Interviewer: The target is a YfbU family protein from Bacillota: MELTRVERIILANQYRILEALYPEDAESYANNRKALEEGFELHYSELFGSLSENELNSEECREVIEILNLYRALTFSYEELEDKSDLDEYAVMFRGFDLNDEYEGKRVIYARYFINDLDRFEELKYGKSYAECNSHSEMMPKYRRMLDKWQKLGKSFELTKDQIISIVK

The starting binder is this nanobody: QVQLQESGGGLVQPGGSLRLSCAASGFTFSKSFMYWVRQAPEKGLEWVSTIYFTGGVAYYKDSVKGRFTVSRDNAKNTLYLQMNSLKPEDAAQYYCATENKDFPLPLYRGQGTQVTVSS

How does it sit?

Designer: All structures and binding changes here are computed predictions, not observations. Numbering runs sequentially along each chain, without an antibody scheme.

Binder residues F33, Y52, V57 and Y59 gather around target F76, while binder F53 lies against target F157 and E158. In CDR3, F103, P104 and L105 cover a patch that includes target I65, F114 and F121. Salt bridges join binder K31 to target E158, and binder E99 to target R72 and R120.

Interviewer: What does F33S/K101L do to the binder?

Designer: F33 in CDR1 touches target R72, F76 and F157. K101 in CDR3 also meets F157, and its backbone hydrogen-bonds to target N69. The variant underperforms in silico, with no reliable pose. Losing a central aromatic ring may leave a gap, though either replacement could be responsible.

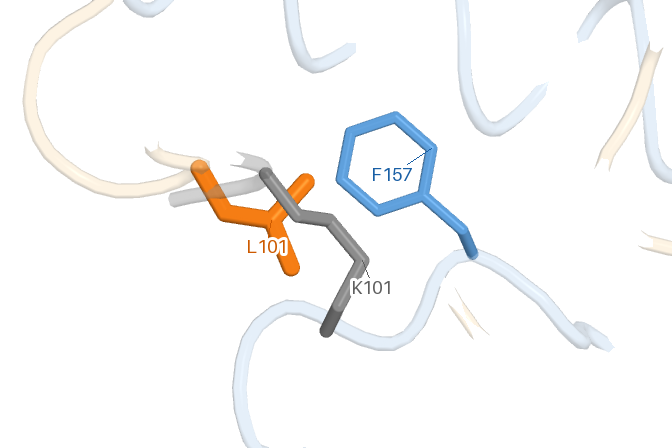
K101L near target F157, with the old side chain gray, the new one orange and target residues blue. Throughout, dashed lines are the polar contacts of just the one model drawn; the text goes by what most predictions agree on, which may be fewer bonds.

Interviewer: And Y52R/P104L?

Designer: Y52 in CDR2 rests on target F76 and E80 and hydrogen-bonds to the F157 backbone. P104 touches target I65 and F121, with a backbone hydrogen bond to R120. Predicted binding is reduced. R52 keeps only F76, and L104 meets target R62 and I65. Both hydrogen bonds disappear, which plausibly contributes. The starting design remains the reference.

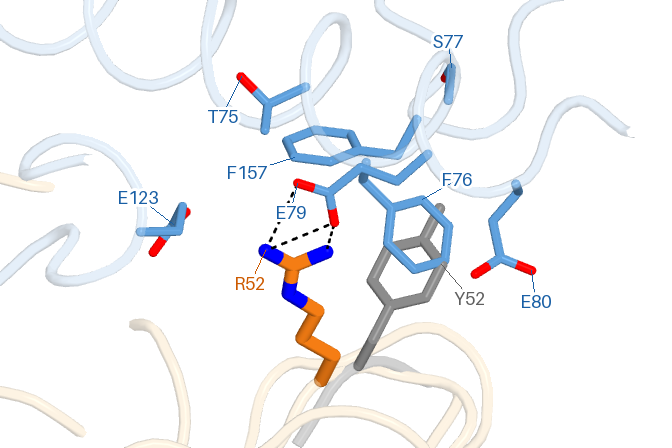
Y52R among target F76, E80 and F157.

Interviewer: How about F103Y/L107Y in CDR3?

Designer: F103 lies against target R62 and I65, while L107 has no stable contact. This pair comes out ahead in the prediction and becomes the reference. Y103 has no steady partner, but Y107 leans on target R120 and hydrogen-bonds to it. The binder's L105 backbone also bonds to R120, and its T54 gains packing against target E80. Tyrosine offers arginine both a ring and a hydroxyl, a possible explanation, although neither replacement is tested alone.

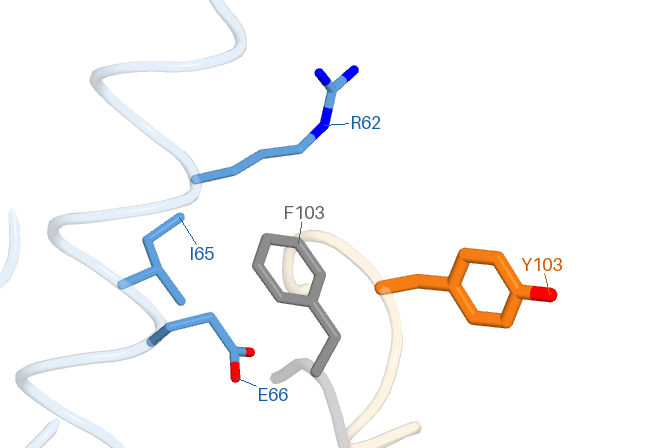
F103Y beside target R62, I65 and E66.

Interviewer: What happens with T54S?

Designer: T54 in CDR2 presses against target E80 and hydrogen-bonds to it. The predicted effect is positive, so S54 joins the reference. Serine keeps the bond and gives up the packing. The hydroxyl seems to be the useful part, while threonine's methyl may crowd the carboxylate.

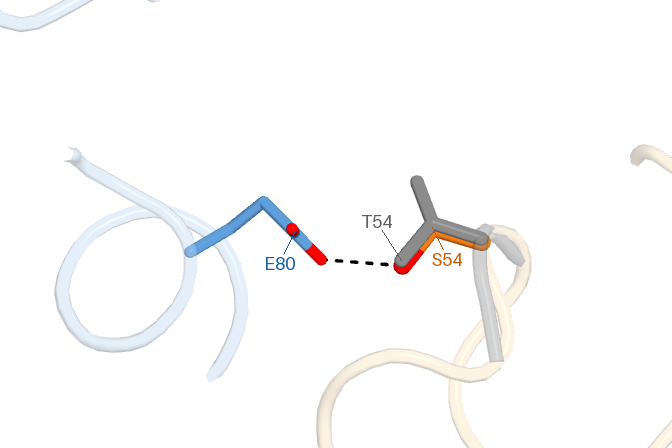
T54S next to target E80.

Interviewer: And Y52M?

Designer: Y52 still contacts target F76, E80 and the F157 backbone. Methionine is predicted to impair binding severely. It touches only F76, and binder V57 loses contact with target E79. A flexible side chain without a hydrogen-bond donor probably serves this partly polar site poorly.

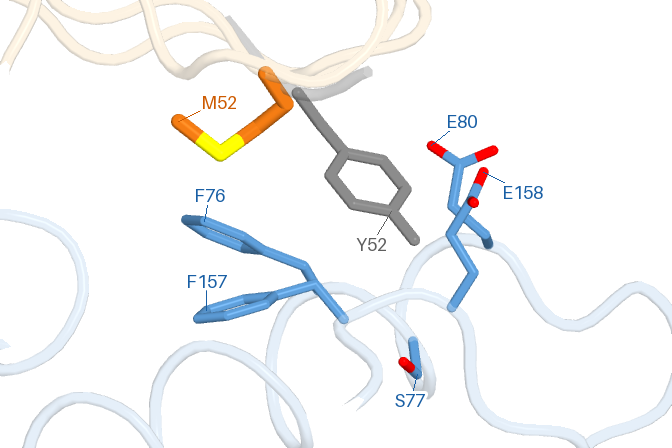
Y52M with target F76, E80 and F157.

Interviewer: What about V57F/P104N?

Designer: V57 in CDR2 touches target F76 and E79. P104 now sits against target I65, F114 and F121, its backbone bonded to R120. The variant comes out far behind in the prediction. F57 adds contact with target E80, but N104 only grazes R120. Losing proline's nonpolar surface and rigidity may unseat the loop, though the bulk at 57 could also hurt.

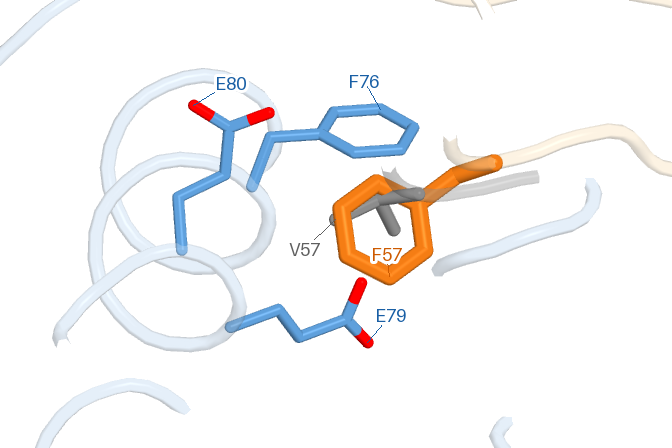
V57F against target F76, E79 and E80.

Interviewer: How does G56K/L105P fare?

Designer: G56 in CDR2 only brushes target E80. L105 touches target F114 and bonds to R120 through its backbone. Predicted binding is essentially unchanged, and the reference stays. K56 forms a salt bridge with E80, and P105 preserves both of leucine's contacts. The bridge may barely repay the cost of shedding water, or the replacements may offset each other.

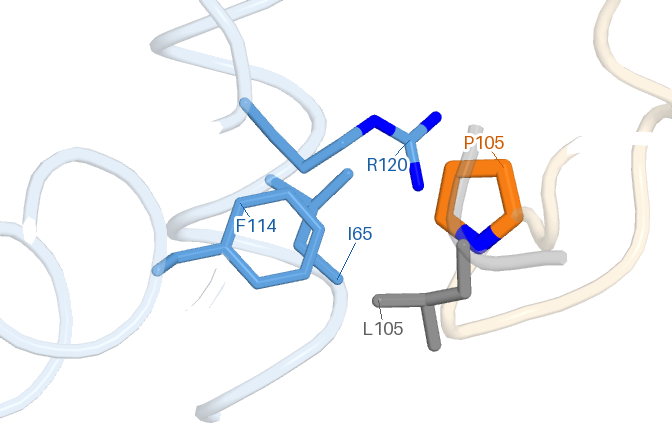
L105P near target I65, F114 and R120.

Interviewer: And F53N?

Designer: F53 in CDR2 lies on target F157 and E158. The predicted effect is strongly negative. N53 scarcely reaches E158, and binder L105 loses target F114. This single replacement suggests that a broad nonpolar face against F157 matters, something a small amide cannot supply.

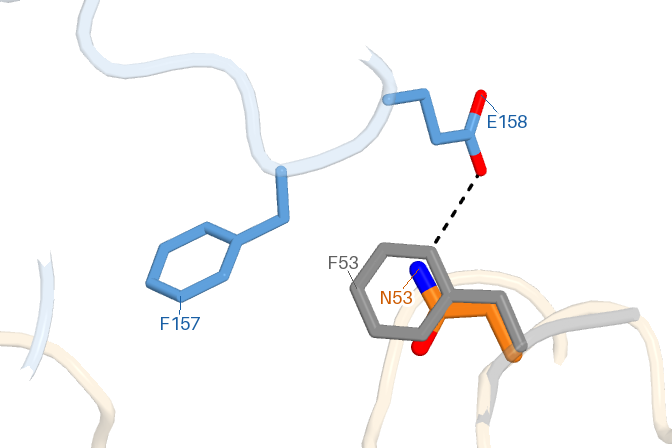
F53N beside target F157 and E158.

Interviewer: What comes of G56P/E99Y?

Designer: G56 grazes target E80, and E99 in CDR3 pairs with target R72 and R120. The variant underperforms badly in silico and yields no trustworthy pose. Proline might strain the CDR2 turn, or tyrosine might fit poorly between the arginines, but there are no contacts to settle it.

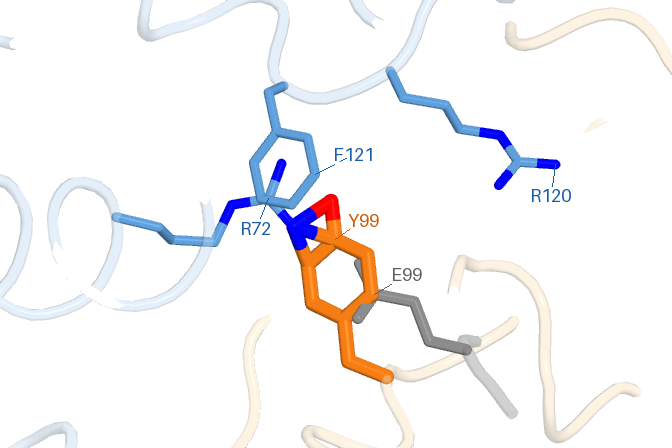
E99Y among target R72, R120 and F121.

Interviewer: What does Y52I do?

Designer: It replaces the tyrosine that spans target F76 and E80 and bonds to the F157 backbone. Predicted binding is sharply reduced. I52 retains both packing partners but makes no hydrogen bond, and binder V57 loses target F76 and E79. Packing alone seems insufficient here, and the branched side chain may disturb its neighbor.

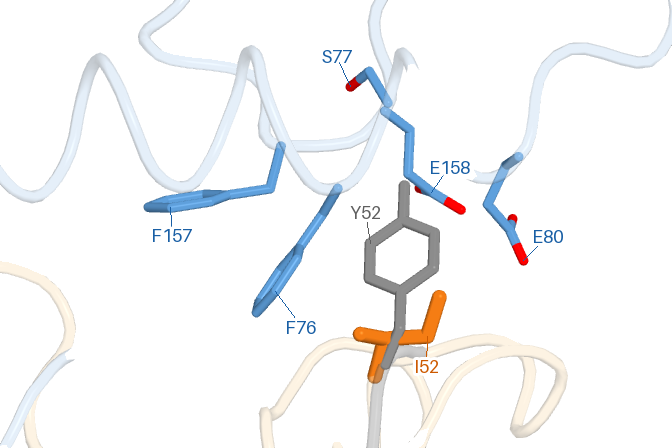
Y52I with target F76, E80 and F157.

Interviewer: And S54F/Y107L?

Designer: S54 hydrogen-bonds to target E80, and Y107 rests on target R120. This pair falls far behind in the prediction, without a dependable pose. It puts bulk in place of a small hydroxyl and removes the ring beside R120, and either could be costly.

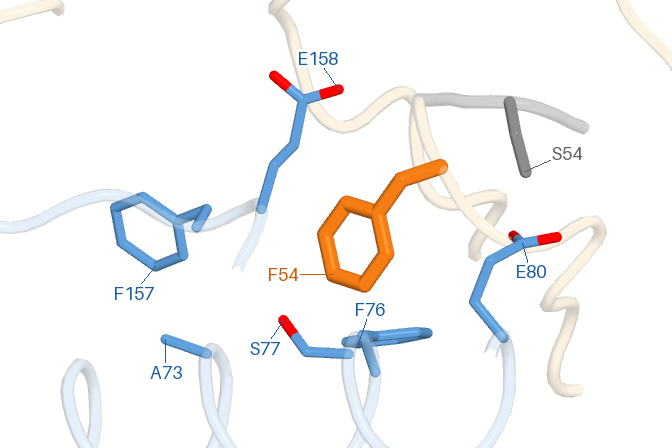
S54F, laid onto the earlier design's pose, near target F76, S77 and E80.

Interviewer: How about F53H/V57Q?

Designer: F53 covers target F157 and E158, while V57 meets target F76 and E79. The replacements are predicted to impair binding greatly. The binder's placement is uncertain, so I can only infer that more polar side chains suit these two target phenylalanines less well.

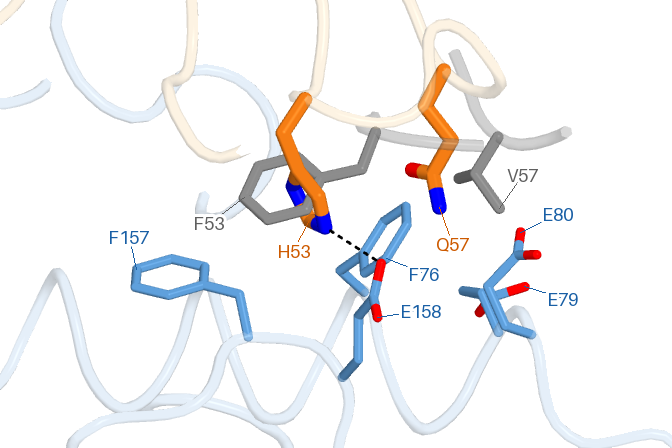
F53H/V57Q with target F76, E79, F157 and E158.

Interviewer: What happens with T50V/V57Y?

Designer: T50 in CDR2 just reaches target F76, and V57 lies on F76 and E79. The predicted effect is again strongly negative. V50 has no lasting contact, while Y57 adds target E80 and a hydrogen bond to the E79 backbone. Binder K61 gains a salt bridge with target D119, but binder D62 approaches the like-charged target E122. The larger ring may shift the binder unfavorably, though the contacts do not clearly explain so large a loss.

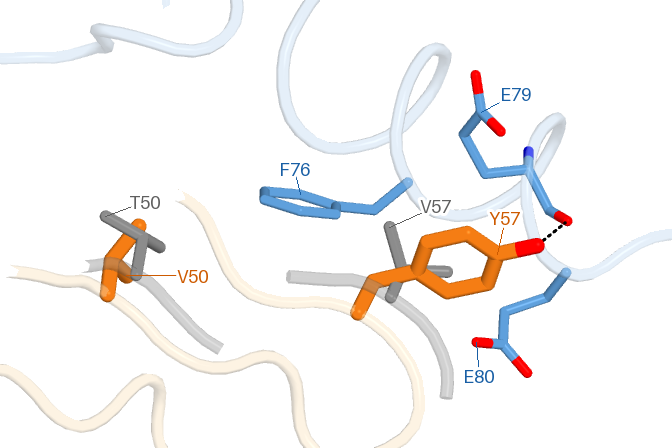
T50V/V57Y near target F76, E79 and E80.

Interviewer: And Y52N/E99A?

Designer: Y52 touches target F76 and E80 and bonds to the F157 backbone, while E99 bridges target R72 and R120. The variant outperforms the reference in silico and takes its place. N52 keeps F76 and hydrogen-bonds to E80, and A99 has no stable partner. Binder T50 gains packing with target F76, binder L105 reaches target L118, and the binder's D102 backbone bonds to target N69.

Unlike arginine, methionine and isoleucine at 52, asparagine retains a hydrogen bond to the target, which may matter. Alanine may let CDR3 settle differently. The two effects cannot be separated, but the E99 salt bridges appear dispensable in this combination.

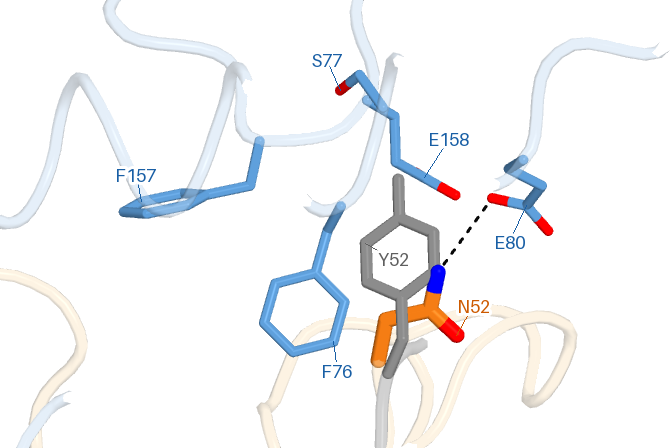
Y52N among target F76, S77, E80 and F157.

Interviewer: What about S54T/V57L?

Designer: S54 bonds to target E80, and V57 now touches target F76, E79 and E80. Predicted binding is greatly reduced, so neither replacement is kept. T54 retains the bond and adds packing against E80, while L57 loses E80. Binder T50 leaves F76, and binder D62 nears target E122. Crowding is plausible, consistent with the earlier preference for serine at 54.

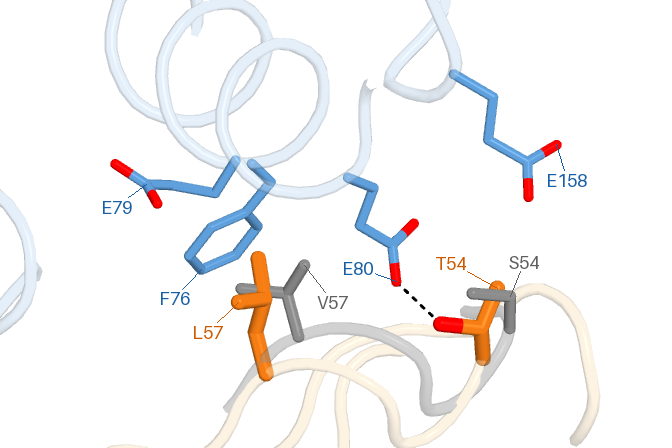
S54T/V57L beside target F76, E79 and E80.

Interviewer: Which design is best overall?

Designer: The one carrying Y52N/T54S/E99A/F103Y/L107Y. It comes out far ahead of the start in the prediction, with a confidently modelled interface. Its sequence is: QVQLQESGGGLVQPGGSLRLSCAASGFTFSKSFMYWVRQAPEKGLEWVSTINFSGGVAYYKDSVKGRFTVSRDNAKNTLYLQMNSLKPEDAAQYYCATANKDYPLPYYRGQGTQVTVSS

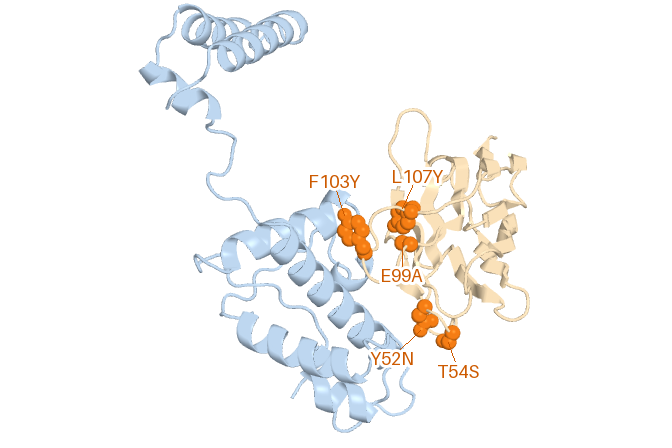
The whole final complex, with the target pale blue, the binder pale orange and side chains that differ from the start as orange spheres.

Interviewer: So what does this target want from a binder?

Designer: The predictions favor nonpolar cover for target F76 and F157, supplied by binder F33, F53, V57 and Y59, with the clearest evidence for F53. Beside target E80, they favor compact hydrogen-bond donors: serine at 54, and asparagine at 52 when paired with alanine at 99. In CDR3, they favor P104 and L105 against target F121, F114 and L118, with their backbones bonded to target R120 and binder Y107 alongside it.

They disfavor purely nonpolar replacements at 52, polar ones at 53 and extra bulk at 54. Every variant that enlarges V57 or removes P104 also falls behind, though always with a second replacement present. An added contact or salt bridge does not ensure better predicted binding, and a close fit without crowding appears to count for more.